# Mutating an antibody Fv against a pterin synthase

The target is a bacterial 6-carboxy-5,6,7,8-tetrahydropterin synthase.

Target sequence: MSTRIFRLTVDDHIMIAHSLQSPFFGPAQGLHGATLSIHATFERAGLDEHGVVMDIGEATGLLDQALAPLRYANLDERPEFEGTYSTTEKVIEHIAETLTSQLPEGHGLRALEVEAEEHPRARAEVRVELV

Starting Fv, numbered sequentially along each chain: VH: QVQLKQSGPGLVQPSQSLSITCTVSGFSLTRYSIHWVRQSPGKGLEWLGVIKVTGRKKYNTPFTSRLSINKDNSKSQVFFKMNSLQSNDTAIYYCARLEKTSVALLYYWGQGTLVTVSA VL: DILLTQSPVILSVSPGERVSFSCRASQSVAILLHWYQQRTNGSPRLLIKYSTNLESGIPSRFSGSGSGTDFTLSINSVESEDIADYYCQQSMQSPLTFGAGTKLELK

All structures and binding effects described here are computed predictions, and none is an experimental measurement.

## 1. Heavy S33Y

Heavy S33, in CDR-H1, has no assignable contacts because the starting design has no reliable pose on the target. Replacing it with tyrosine is predicted to be damaging. The variant's placement is just as uncertain, so contacts cannot explain the loss.

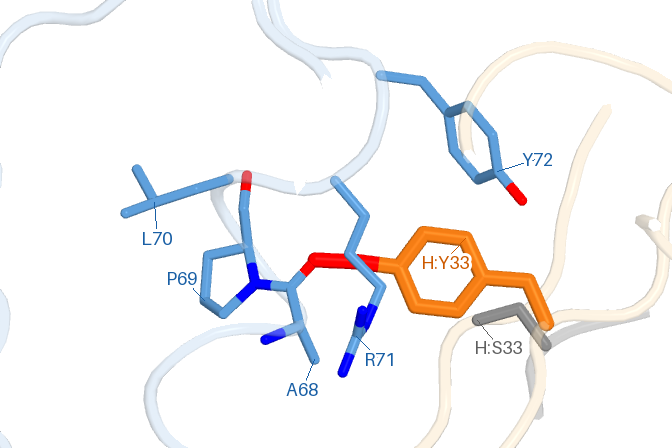
Heavy S33Y near target A68 to Y72, with the old binder laid onto the new pose, the old side chain gray, the new one orange and target residues blue. In every panel, a dashed line is a polar contact in that particular model; the text counts only contacts that most of the models share.

## 2. Heavy A104N

Heavy A104, in CDR-H3 of the starting design, has no known partner. With a polar asparagine here, the Fv is predicted to bind more weakly. No dependable pose emerges to show why.

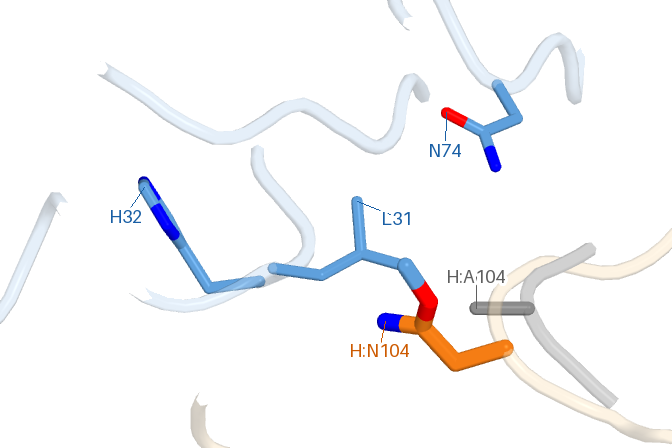
Heavy A104N with target L31, H32 and N74, the old binder laid onto the new pose.

## 3. Light I31Q and T52Q

Glutamine replaces light I31 in CDR-L1 and light T52 in CDR-L2, neither of which has defined contacts. The pair gives a predicted loss. The binding mode stays unresolved, and the two effects cannot be separated.

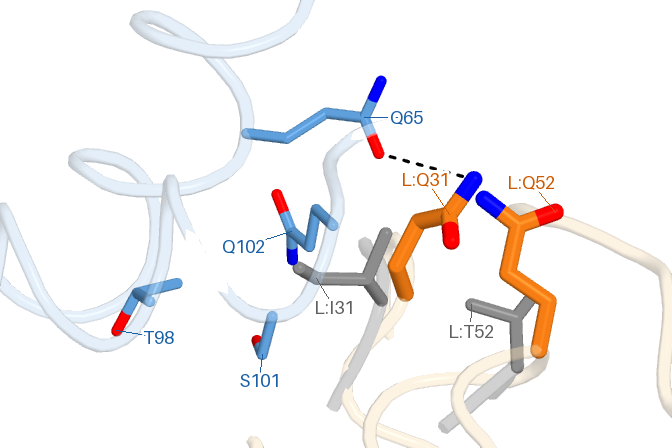
Light I31Q and T52Q with target Q65, T98, S101 and Q102.

## 4. Light M92W

Light M92 lies in CDR-L3, with no established contact. The bulkier tryptophan is predicted to be damaging, for reasons the still uncertain pose does not reveal.

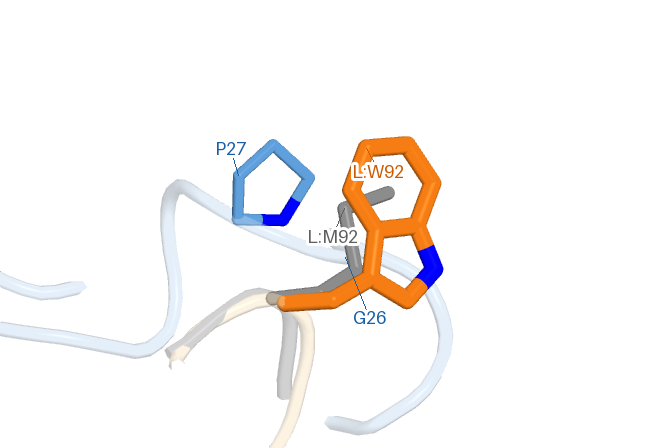
Light M92W with target G26 and P27, the old binder laid onto the new pose.

## 5. Heavy R31Y, L98V and T101K, with light M92Y

These mutations span CDR-H1, CDR-H3 and CDR-L3, at positions whose partners are unknown. The variant is predicted to bind more weakly than the start. It finds no convincing pose, and no single mutation can be blamed.

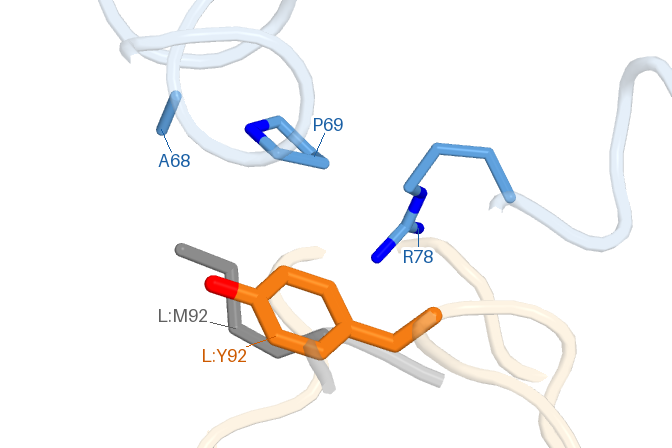
Light M92Y with target A68, P69 and R78.

## 6. Heavy R31H, H35E, T101M and A104F

Heavy R31 and H35 in CDR-H1 change along with T101 and A104 in CDR-H3, all without defined contacts. The result is a predicted loss. Placement remains unreliable, so the starting design is still the best design so far.

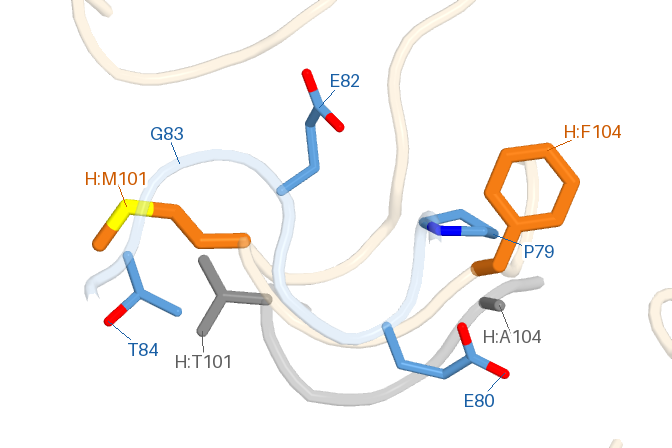
Heavy T101M and A104F with target P79, E80, E82, G83 and T84.

## 7. Heavy K58R

Heavy K58, in CDR-H2, also has no assignable partner. Exchanging it for arginine is predicted to be advantageous, and this variant becomes the best design so far.

A credible pose now appears, with heavy R58 packing against target E77 and hydrogen bonding to its backbone. Since the charge is unchanged, the benefit probably comes from the flat guanidinium group, which offers more hydrogen-bond donors than lysine's amine.

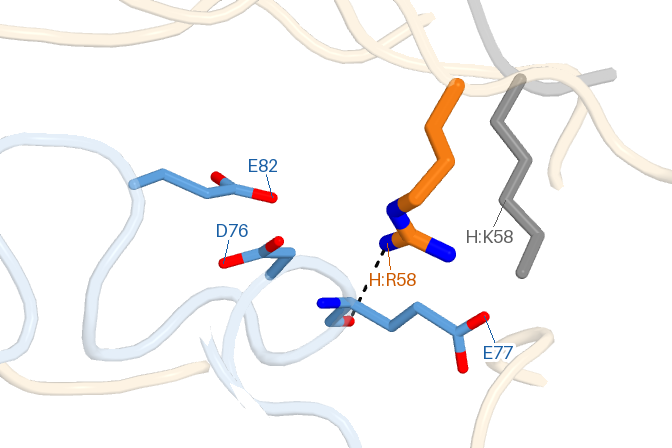
Heavy K58R with target D76, E77 and E82.

## 8. Light A30Y

Light A30, in CDR-L1, only grazes target A68. Tyrosine here brings a predicted gain and is carried forward.

Light Y30 rests against target Q65 and A68. The ring likely fills space beside the helix that a methyl group leaves empty.

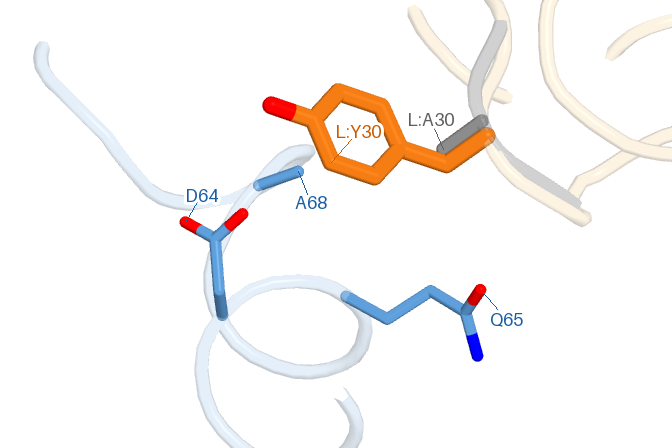
Light A30Y with target D64, Q65 and A68.

## 9. Heavy T101Y and light N53R

Heavy T101 in CDR-H3 lightly brushes target P79 and E80, and light N53 in CDR-L2 does the same to target S101 and Q102. Enlarging both is predicted to be severely damaging, and neither mutation is kept.

The Fv no longer has a reliable pose. One or both side chains may be too large for the space, so a faint contact need not mean there is room to grow.

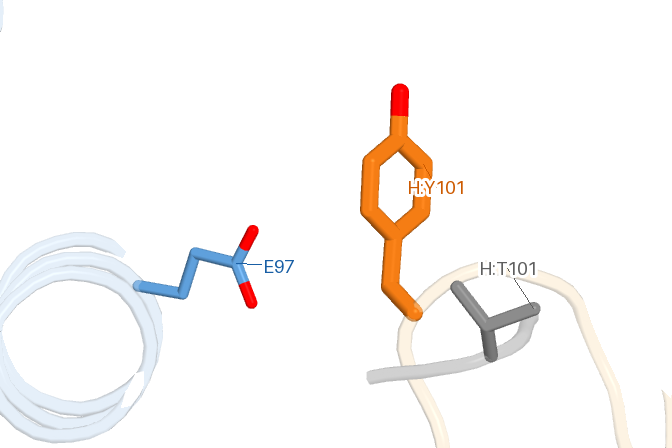
Heavy T101Y with target E97, the variant laid onto the earlier design's pose.

## 10. Heavy L98I and light M92L

Heavy L98, in CDR-H3, lies against target P79. Light M92 contacts target A68 and P69, and its backbone hydrogen bonds to target R78. The double variant is predicted to bind more tightly and becomes the best design so far.

Heavy I98 makes no persistent target contact, and light L92 retains only the backbone bond. Elsewhere, heavy S102 gains packing against target E93. The mutated residues' own contacts do not explain the gain, which may come from a reseating of the loops.

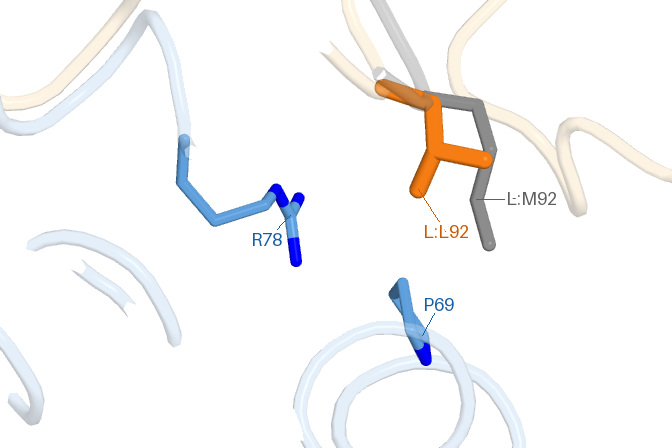
Light M92L with target P69 and R78, the old binder laid onto the new pose.

## 11. Heavy R56K, with light I31N, L32Y and T52K

Heavy R56, in CDR-H2, touches and hydrogen bonds to target Q21. In CDR-L1, light I31 packs against target Q65 and Q102, and light L32 against target P69. Light T52 hydrogen bonds to target Q102. Together the mutations are predicted to be advantageous, and all are retained.

Heavy K56 keeps the bond to Q21, and light N31 forms one to target S101. Light Y32 spans target P69, H94 and T98, hydrogen bonding to H94. Light K52 lies along Q102 and bonds to the backbone of target L103. Light Y50 also gains contact with T98, while heavy T54 loses target Y85.

Side chains that combine reach with hydrogen bonding seem to suit this largely polar helix, although the credit cannot be divided among them.

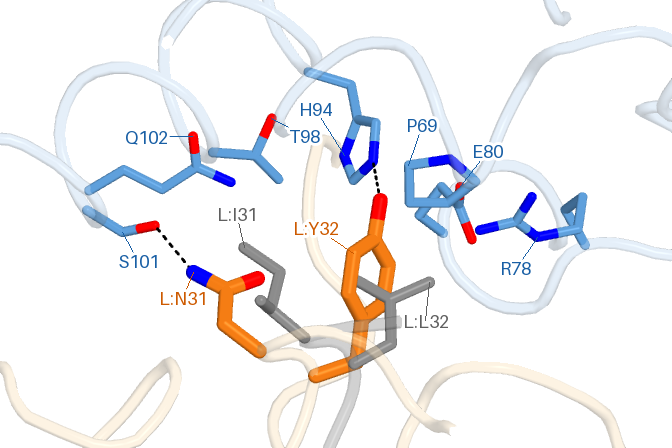
Light L32Y and I31N with target P69, R78, E80, H94, T98, S101 and Q102.

## 12. Heavy S33A and V53I

Heavy S33 in CDR-H1 and heavy V53 in CDR-H2 each make only glancing contact with target G83. Changing both yields a predicted gain and a new best design so far.

Heavy A33 now sits against G83, and heavy I53 reaches target Y85. Heavy T54 recovers its contact with Y85, and light K52 adds a hydrogen bond to the backbone of target S101. A methyl group plausibly fits the exposed backbone at glycine, while the longer isoleucine offers a nonpolar surface to the tyrosine ring.

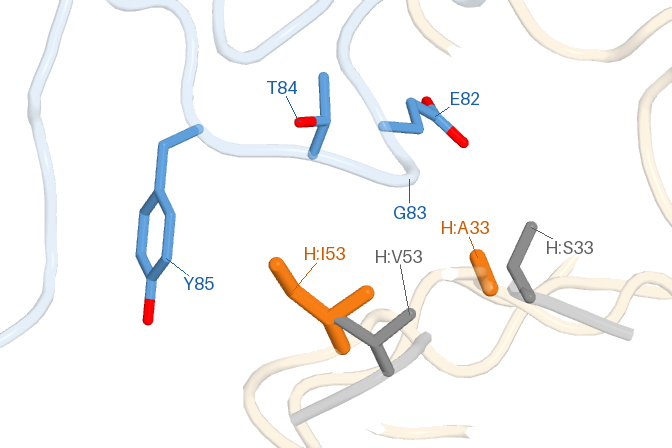
Heavy V53I and S33A with target E82, G83, T84 and Y85.

## 13. Heavy A33S and light L92K

Heavy A33, which rests on target G83, reverts to serine. Light L92, which now only skims target P69, R78 and P79, becomes lysine. The variant is predicted to bind more weakly and is set aside.

The pose shifts. Heavy S33 meets target E82, while light K92 packs against target A68 and makes a backbone hydrogen bond to R78. Heavy H35 bonds to E82, heavy K52 trades E82 for the backbone of target D76, and heavy I53 moves to G83. Both heavy I53 and T54 lose target Y85.

The new hydrogen bonds apparently do not repay the lost packing. Either mutation could drive the shift.

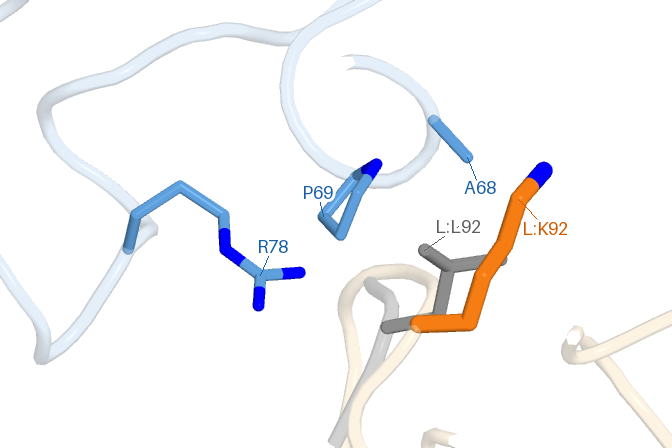
Light L92K with target A68, P69 and R78, the old binder laid onto the new pose.

## 14. Heavy Y32L, S102P and V103I, with light Y50H

Heavy Y32, in CDR-H1, has no lasting target contact. In CDR-H3, heavy S102 packs against target E93 and H94, hydrogen bonds to E93 and the K90 backbone, and bonds through its own backbone to H94. Heavy V103 touches target E97. Light Y50, in CDR-L2, covers target E97, T98 and S101. The combination is predicted to be damaging and is dropped.

Heavy P102 keeps the packing and the H94 bond and adds target F81, but has no hydroxyl to bond with K90 or E93. Light H50 reaches only S101. Heavy I103 still touches E97, and heavy L32 just brushes G83. Elsewhere, heavy T101 gains target T84, light Y32 loses T98, and light K52 loses its bond to S101. A looser hold on the helix is the likely cause, though no mutation is tested alone.

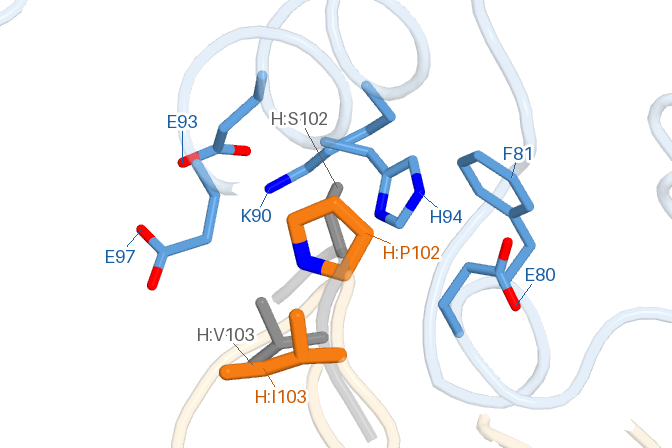
Heavy S102P and V103I with target E80, F81, K90, E93, H94 and E97.

## 15. Light Y32T

Light Y32 packs against target P69, H94 and T98 and hydrogen bonds to H94. Threonine in its place causes a large predicted loss and is not kept.

Light T32 makes no stable contact. Light Y50 loses T98, and light K52 loses its bond to the S101 backbone. New contacts of heavy A104 with target E80, light N31 with Q102 and light L92 with P69 do not compensate. Threonine keeps a hydroxyl but is probably too short to bridge the two helical segments.

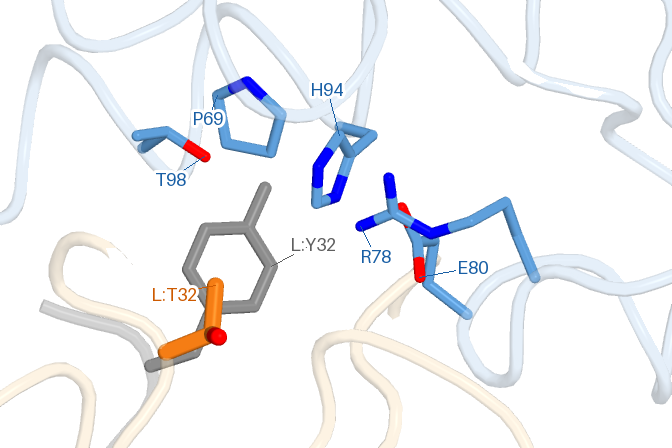
Light Y32T with target P69, R78, E80, H94 and T98.

## The resulting design

Variant 12 is the best overall. It carries heavy S33A, V53I, R56K, K58R and L98I, and light A30Y, I31N, L32Y, T52K and M92L. It has a confidently modelled interface and is predicted to bind far more tightly than the start.

Final sequence: VH: QVQLKQSGPGLVQPSQSLSITCTVSGFSLTRYAIHWVRQSPGKGLEWLGVIKITGKKRYNTPFTSRLSINKDNSKSQVFFKMNSLQSNDTAIYYCARIEKTSVALLYYWGQGTLVTVSA VL: DILLTQSPVILSVSPGERVSFSCRASQSVYNYLHWYQQRTNGSPRLLIKYSKNLESGIPSRFSGSGSGTDFTLSINSVESEDIADYYCQQSLQSPLTFGAGTKLELK

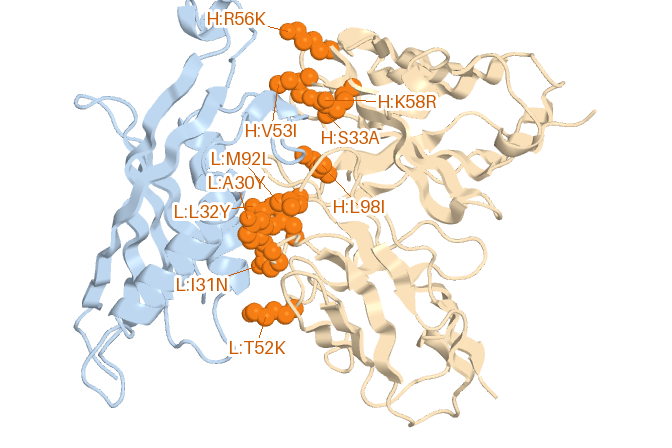
The final complex, with the target pale blue, the binder pale orange and side chains that differ from the start as orange spheres.

## What the target wants from a binder

Along the target's helices, the predictions favor tyrosines: light Y30 on A68 and P69, light Y32 between P69 and H94, and light Y50 over E97, T98 and S101. Single mutations support positions 30 and 32. Small polar residues supply hydrogen bonds, with heavy T101 and S102 engaging K90 and E93, and light N31 and N53 engaging S101. Light K52 reaches the backbone at the end of that helix.

At the target's acidic residues, positive charge is favored. Heavy R58, also supported by a single mutation, finishes with a salt bridge to E82 and a hydrogen bond to the D76 backbone. Heavy K100 pairs with E97, although the like charge of nearby heavy E99 is a possible liability.

The target loop from P79 to Y85 suits compact, mostly nonpolar side chains: heavy A104 and light L96 at P79, heavy A33 at G83, and heavy I53 and T54 at Y85.

Above all, the predictions argue against shortening light Y32 to threonine or enlarging heavy T101 and light N53 together. They also disfavor combinations that give up the Y85 packing or sacrifice the heavy S102 hydroxyl and the reach of light Y50.